Q: The target is an ABM domain-containing protein: MAKSDTSCSVYPHFKVPEENIEDFLQLCECFVEKTKKEKKCLHYSFSINGSEVRCRESYSDADGVLFHLANVGGILNQALQISELVRVEVHGSESELEKLKAPLQNFNVQYFSLKYGFRH

The starting binder is an antibody Fv: VH: QVQLVQSGAEVKKPGASVKVSCKAFGYTFTDHKIHWVRQAPGQGLEWVGWIDPKSGLTKYAQKFQGRVTMTRDTSISTAYMELSRLRSDDTAVYYCARGFLEPTRRSLDVWGQGTMVTVSS VL: DIQMTQSPSSVSASVGDRVTIACRASQDVHTKLNWYQQRPGKAPQLLIYAASSLESGVPSRFSGSGSGTDFTLTINSLQPEDFATYYCQQDLGTPFTFGGGTKLEIK

Folding the sequences together gives this model.
Amino acid sequence: MAKSDTSCSVYPHFKVPEENIEDFLQLCECFVEKTKKEKKCLHYSFSINGSEVRCRESYSDADGVLFHLANVGGILNQALQISELVRVEVHGSESELEKLKAPLQNFNVQYFSLKYGFRH
Amino acid sequence: QVQLVQSGAEVKKPGASVKVSCKAFGYTFTDHKIHWVRQAPGQGLEWVGWIDPKSGLTKYAQKFQGRVTMTRDTSISTAYMELSRLRSDDTAVYYCARGFLEPTRRSLDVWGQGTMVTVSS
Amino acid sequence: DIQMTQSPSSVSASVGDRVTIACRASQDVHTKLNWYQQRPGKAPQLLIYAASSLESGVPSRFSGSGSGTDFTLTINSLQPEDFATYYCQQDLGTPFTFGGGTKLEIK
């Protein structure tokens, strides 16, 4: 039997006041540098459009997401002092998503169950 | 060579305003921020704010908000800082300094010679 | 605001000595920490950026270390021209804030 894809993708949506953009981008560099060391992180990038900043994140499983949240929690607190986290999208298999619902309950999370796709 | 040259010393009375200029040489003026940092006699350094010369966007330290205005004239590669409602504790040397536009590095790599502003009755 | 605390406030040392200067941030600044030298009557000059990166033209006897909240500037083999005040500064967030300075005097 082929193993199911356990990967989780996370998409936080930030809105950042214009006067705080440069401070926020410094924190983005801090996020990236700290995340590079995470063995379960598959992809991690920030993109910007004016006052909107998006992060695109992928982890090998839900435990990777939880490790990441703990690893960067301090930086996230710094970011939230100068921005708004409008929502978070999380995509994964139903079994992996179920592991995340309780730990992420204080965020505005929209969950998307994986139905079709592949990962090399 | 990269250089920032500031206007000369000023003596002001309390309640007045002062406007200090900072002229840039040896680089493209709009490719770097200009920061202002002050130093009271015998004291340390205090950041006042920055201006992005390309956009005119500014950020001020909260303690100066409402009293400081930073402007620039790109045609003459010059930045300005105006401080109003002066008090005796505004007596300081005011430096302009060049910072990077890129957010990954915000160190102040080139400094002007400083402008002494003395506020006394 | 992020407060920066330097110690000691002053130090006397001899030519050839090794001197260390400490800087502490009131919150995690990661590696966003710069060091400046200010000789008497002169503007500050950048020595070190990003905690440990040596600015172009700065002698290799200067080095910086640390991350998070605790940082150190080290001067190996002190020279007469190192007679100055040294400031740390965080650039993680505005307002940028400086330490109170460390005056280095040669005995």

Where do they meet?

A: On a helical, largely acidic stretch of the target from Glu18 to Cys30, along with Ile75 and Gln78. VH Lys33 forms a salt bridge with target Glu22, VH Lys59 and VH Arg106 with target Asp23, and VL Lys32 with target Glu29. VL Leu92 and VL His30 cover the target's nonpolar Leu27, Cys30 and Ile75. Numbering runs sequentially along each chain, with no antibody scheme. All structures and binding changes here are computed predictions, not lab measurements.

Q: Does tyrosine in place of VL Leu92 loosen the binder's hold?

A: Yes, the predicted hold is far weaker. This CDR-L3 leucine rests against target Leu27, and with tyrosine the binder has no reliable placement. The larger ring may not fit there.

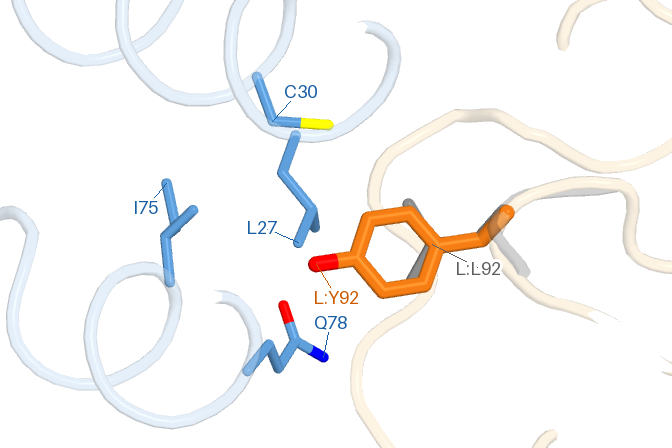
Tyrosine in place of VL Leu92, overlaid on the earlier pose, with the old side chain gray, the new one orange, and target Leu27, Cys30, Ile75 and Gln78 blue. Here and below, any dashes link polar atoms that lie close in one sampled model; a bond that most other predictions lack is treated as absent in the text.

Q: Does glutamate in place of VL Gly93 raise, lower or preserve binding?

A: It lowers predicted binding sharply. The glycine just grazes target Asp23, and the variant's position is uncertain. Glutamate plausibly brings both crowding and charge repulsion beside that aspartate.

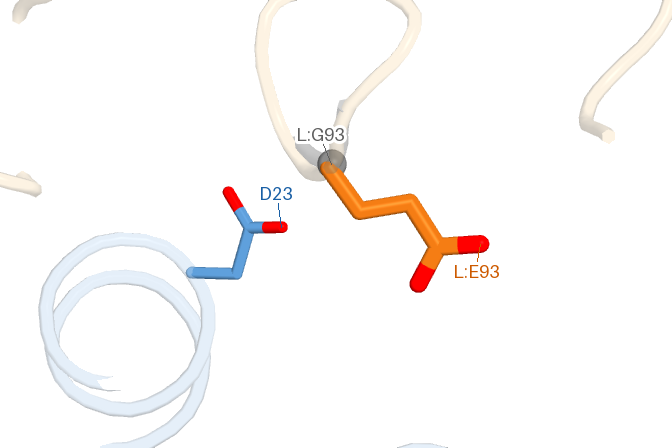
Glutamate in place of VL Gly93, overlaid on the earlier pose near target Asp23.

Q: Isoleucine in place of VL Thr94: good idea or bad idea for binding?

A: Bad idea; modelled binding drops. Threonine lies against target Asp23 and hydrogen bonds to it through both backbone and side chain. Isoleucine, lacking a hydroxyl, keeps only the backbone bond. VH Pro103 gains contact with target Glu22, but VH Lys59 loses its salt bridge and VH Leu57 leaves target Glu18.

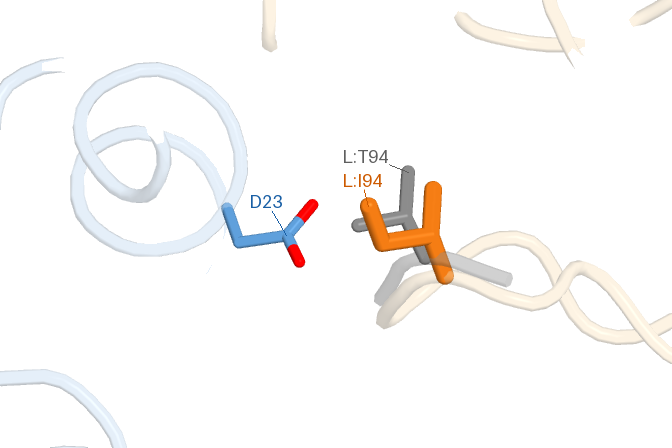
Isoleucine in place of VL Thr94, beside target Asp23.

Q: Say we put serine in place of VH Arg106. Gain, loss or no real change?

A: A large predicted loss. This CDR-H3 arginine lies along target Asp23 and Gln26, pairing its charge with the aspartate. Serine yields no dependable bound arrangement, probably because it has neither the reach nor the charge.

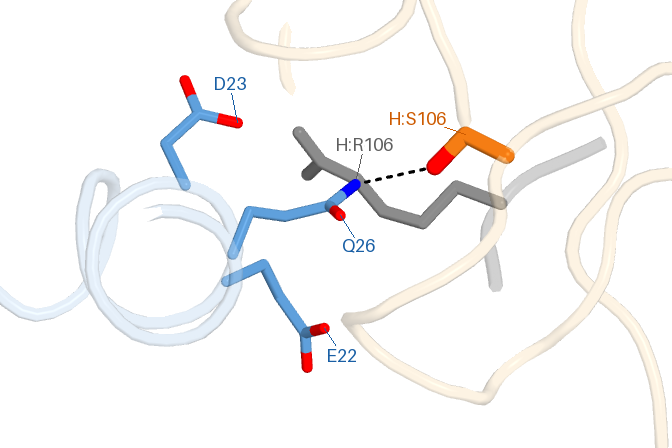
Serine in place of VH Arg106, with target Glu22, Asp23 and Gln26.

Q: Does leucine in place of VH Arg106, together with phenylalanine in place of VL Gln27, reduce the hold?

A: Yes, the expected hold is greatly reduced, and the binder cannot be placed with confidence. Leucine cannot form arginine's salt bridge, whereas VL Gln27 only brushes target Gln78. That makes the arginine the likelier cause, though the swaps are not separated.

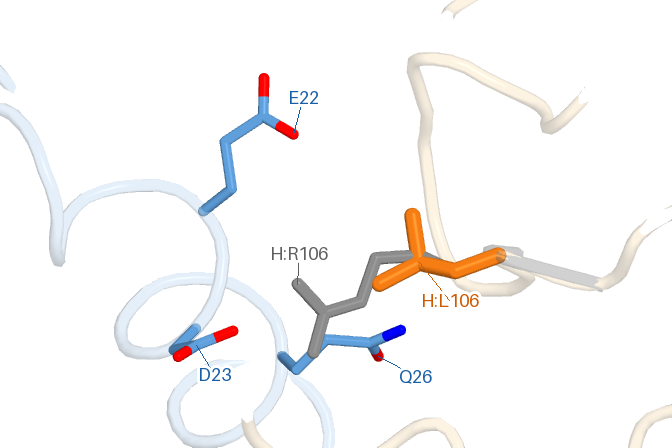
Leucine in place of VH Arg106, overlaid on the earlier pose with target Glu22, Asp23 and Gln26.

Q: Take tyrosine in place of VH Trp50 with alanine in place of VL Asp91. Is binding raised, lowered or preserved?

A: Raised, in the prediction, and this variant becomes the working design. Before and after, VH position 50 only skims target Glu22, and VL position 91 only skims target Gln26. VH Arg106 gains packing against target Glu22, while VH Leu57 and VL Thr94 lose theirs against target Glu18 and Asp23, respectively. Removing a negative charge near an acidic surface may help, but neither swap can be credited alone.

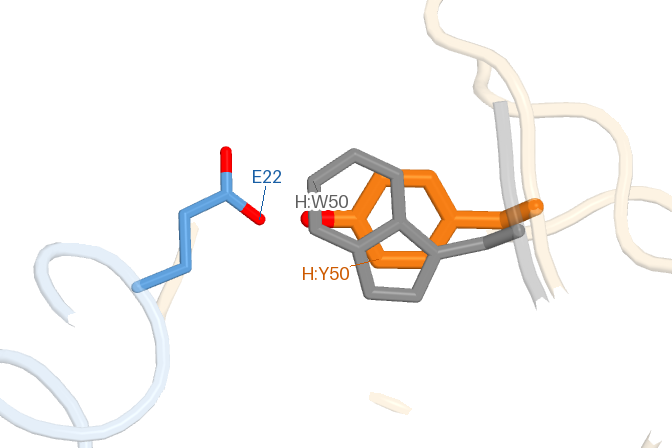
Tyrosine in place of VH Trp50, beside target Glu22.

Q: Is glycine in place of VH Thr104 a good idea or a bad one?

A: A good one; predicted affinity rises, and the swap joins the working design. Threonine leans on target Glu29, whereas glycine hydrogen bonds to it through the backbone, perhaps because CDR-H3 can bend more freely. VH Leu57 returns to target Glu18 and VH Lys59 bonds to target Asn20, although VH Pro103 loses a backbone bond to target Gln26.

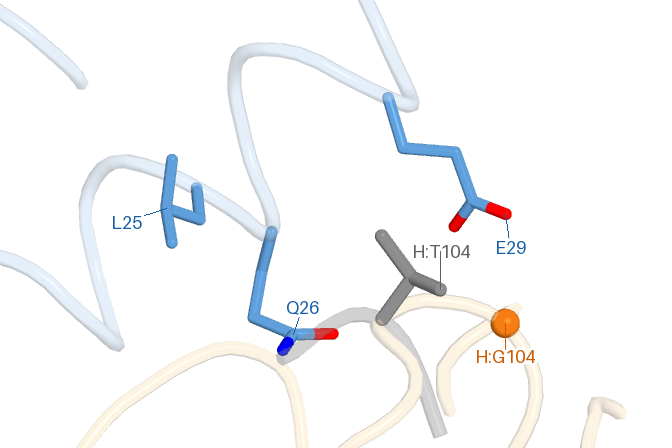
Glycine in place of VH Thr104, with target Leu25, Gln26 and Glu29.

Q: Suppose we put methionine in place of VL His30 and glycine in place of VL Lys32. Gain, loss or no real change?

A: A large computed loss. Methionine still covers target Cys30 and Ile75 but lacks histidine's hydrogen bond to target Gln78. Glycine makes no lasting contact, giving up lysine's salt bridge to target Glu29 and hydrogen bond to target Gln26. These polar links probably matter, though each swap's share is unknown.

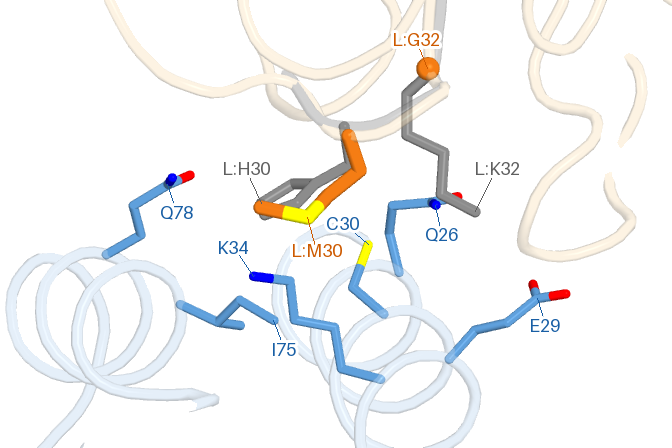
Methionine in place of VL His30 and glycine in place of VL Lys32, with target Gln26, Glu29, Cys30, Lys34, Ile75 and Gln78.

Q: Does histidine in place of VL Asp28 weaken the hold?

A: Yes, the modelled hold is much weaker. This CDR-L1 aspartate bonds to target Gln78 through its backbone, and the variant has no trustworthy placement. Histidine has the same backbone atoms, so that contact does not explain the drop.

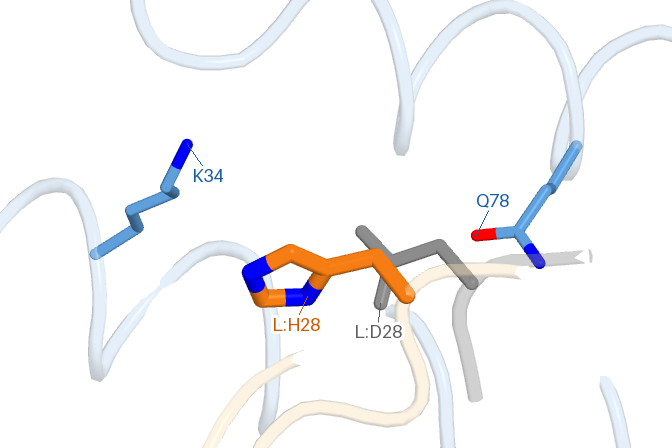
Histidine in place of VL Asp28, with target Lys34 and Gln78.

Q: Does glycine in place of VH Pro103 raise, lower or preserve binding?

A: It roughly preserves predicted binding. In the working design proline only grazes target Glu29, and glycine only grazes target Gln26, so little seems to depend on this side chain. Proline stays.

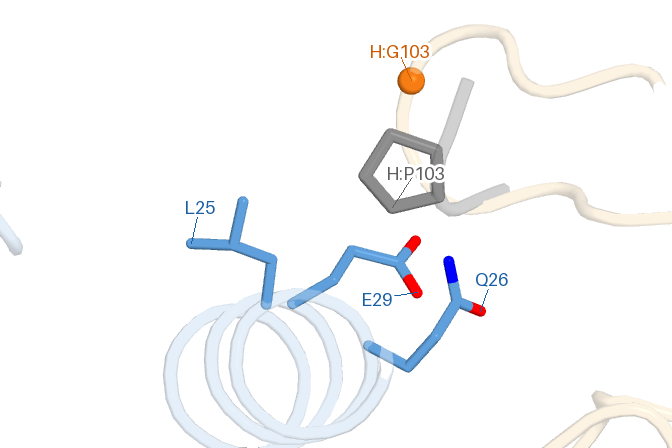
Glycine in place of VH Pro103, with target Leu25, Gln26 and Glu29.

Q: Glutamine in place of VH Arg106: good idea or bad?

A: Bad; expected binding falls steeply. Glutamine still lies against target Gln26 but loses the packing and salt bridge with target Asp23. Some contacts appear elsewhere, but VH Lys59 and VL Lys32 lose hydrogen bonds and VH Leu57 loses its packing. With serine also faring poorly, the positive charge looks important.

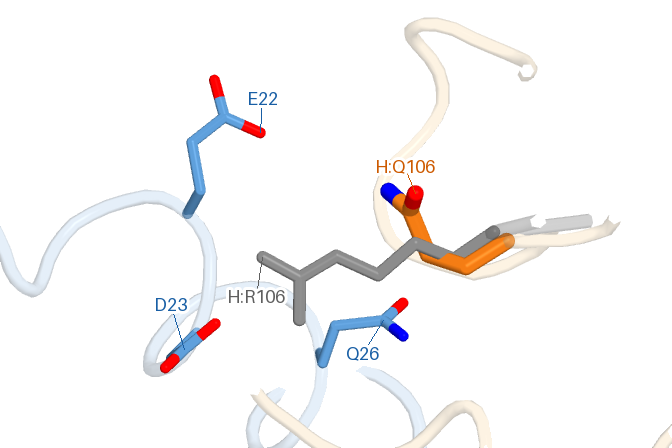
Glutamine in place of VH Arg106, with target Glu22, Asp23 and Gln26.

Q: Say asparagine goes in place of VL Asp28. Gain, loss or no real change?

A: A large loss is predicted. The binder's position becomes uncertain, and with it the backbone bond to target Gln78. Asparagine is close to aspartate in size, so this and histidine together suggest a role for the negative charge, though the contacts do not show one.

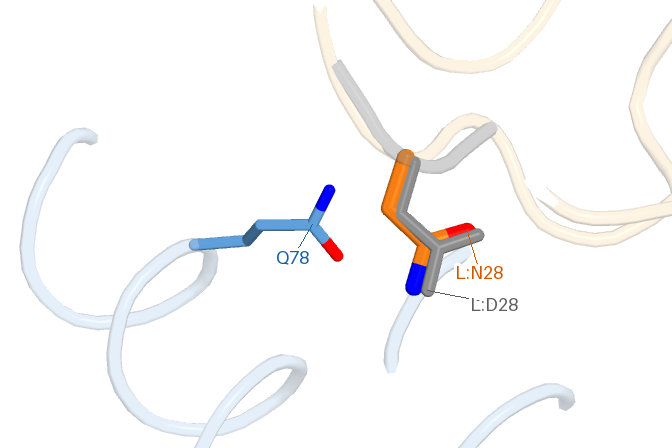
Asparagine in place of VL Asp28, overlaid on the earlier pose near target Gln78.

Q: Is the hold reduced by asparagine in place of VL Leu92?

A: Yes, the predicted hold is greatly reduced, and no convincing complex forms. A polar amide is presumably a poor substitute against target Leu27. Given the tyrosine result, this spot seems to need both moderate size and nonpolar character.

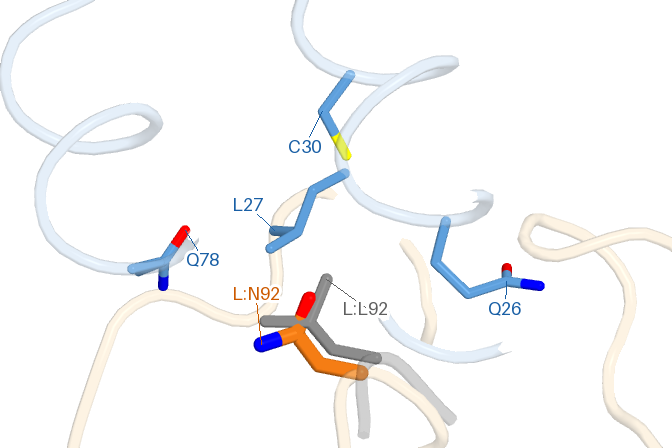
Asparagine in place of VL Leu92, overlaid on the earlier pose with target Gln26, Leu27, Cys30 and Gln78.

Q: Does glutamate in place of VH Gly104 raise, lower or preserve binding?

A: It lowers computed binding. The backbone bond to target Glu29 gives way to a glancing contact, although VH Pro103 gains packing on target Leu25. The two glutamates may repel, or the loop may need glycine's flexibility.

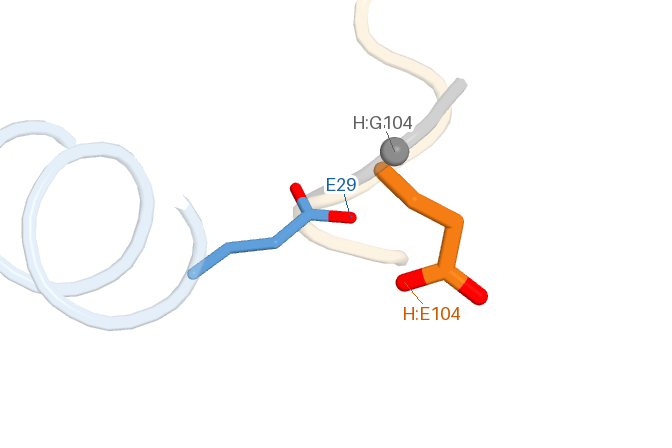
Glutamate in place of VH Gly104, beside target Glu29.

Q: Leucine in place of VH Gly99: good idea or bad?

A: Good; predicted affinity rises, and the working design takes the swap. Glycine has no stable target contact, and leucine only brushes target Glu22, while VL Gln27 gains a hydrogen bond to target Gln78. Leucine might steady CDR-H3, but its own contact explains little.

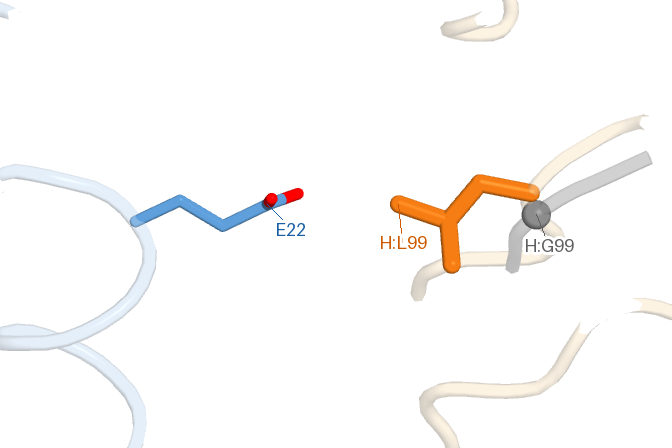
Leucine in place of VH Gly99, beside target Glu22.

Q: Which design ranks best overall?

A: The one carrying VH Tyr50, VH Leu99, VH Gly104 and VL Ala91. It is predicted to bind far better than the start, with a confidently modelled interface: VH: QVQLVQSGAEVKKPGASVKVSCKAFGYTFTDHKIHWVRQAPGQGLEWVGYIDPKSGLTKYAQKFQGRVTMTRDTSISTAYMELSRLRSDDTAVYYCARLFLEPGRRSLDVWGQGTMVTVSS VL: DIQMTQSPSSVSASVGDRVTIACRASQDVHTKLNWYQQRPGKAPQLLIYAASSLESGVPSRFSGSGSGTDFTLTINSLQPEDFATYYCQQALGTPFTFGGGTKLEIK

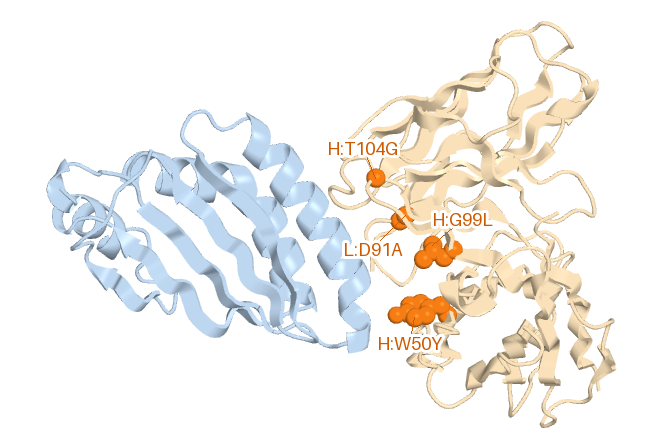
The whole final complex, with the target pale blue, the binder pale orange and the side chains that differ from the start as orange spheres.

Q: What does this target want from a binder?

A: The predictions favor positive side chains facing its acids: VH Lys33 at target Glu22, VH Lys59 at target Asp23, VH Arg106 bridging both, and VL Lys32 at target Glu29. They also favor the VL Thr94 hydroxyl at target Asp23, a medium nonpolar side chain like VL Leu92 at target Leu27, and VH Gly104, whose backbone reaches target Glu29.

In the best design, VL His30 covers target Cys30 and Ile75 and joins VL Gln27 and the VL Asp28 backbone in bonding to target Gln78. VH Leu57 and VH Leu101 rest on target Glu18 and Glu22, and VH Tyr50 bonds to the backbone of target Glu19. That tyrosine is favored as a pair with VL Ala91, and VH Leu99 is favored despite little direct contact.

The predictions argue against new acids beside target Asp23 or Glu29, neutral replacements for VH Arg106 or VL Asp28, and bulky or polar replacements for VL Leu92.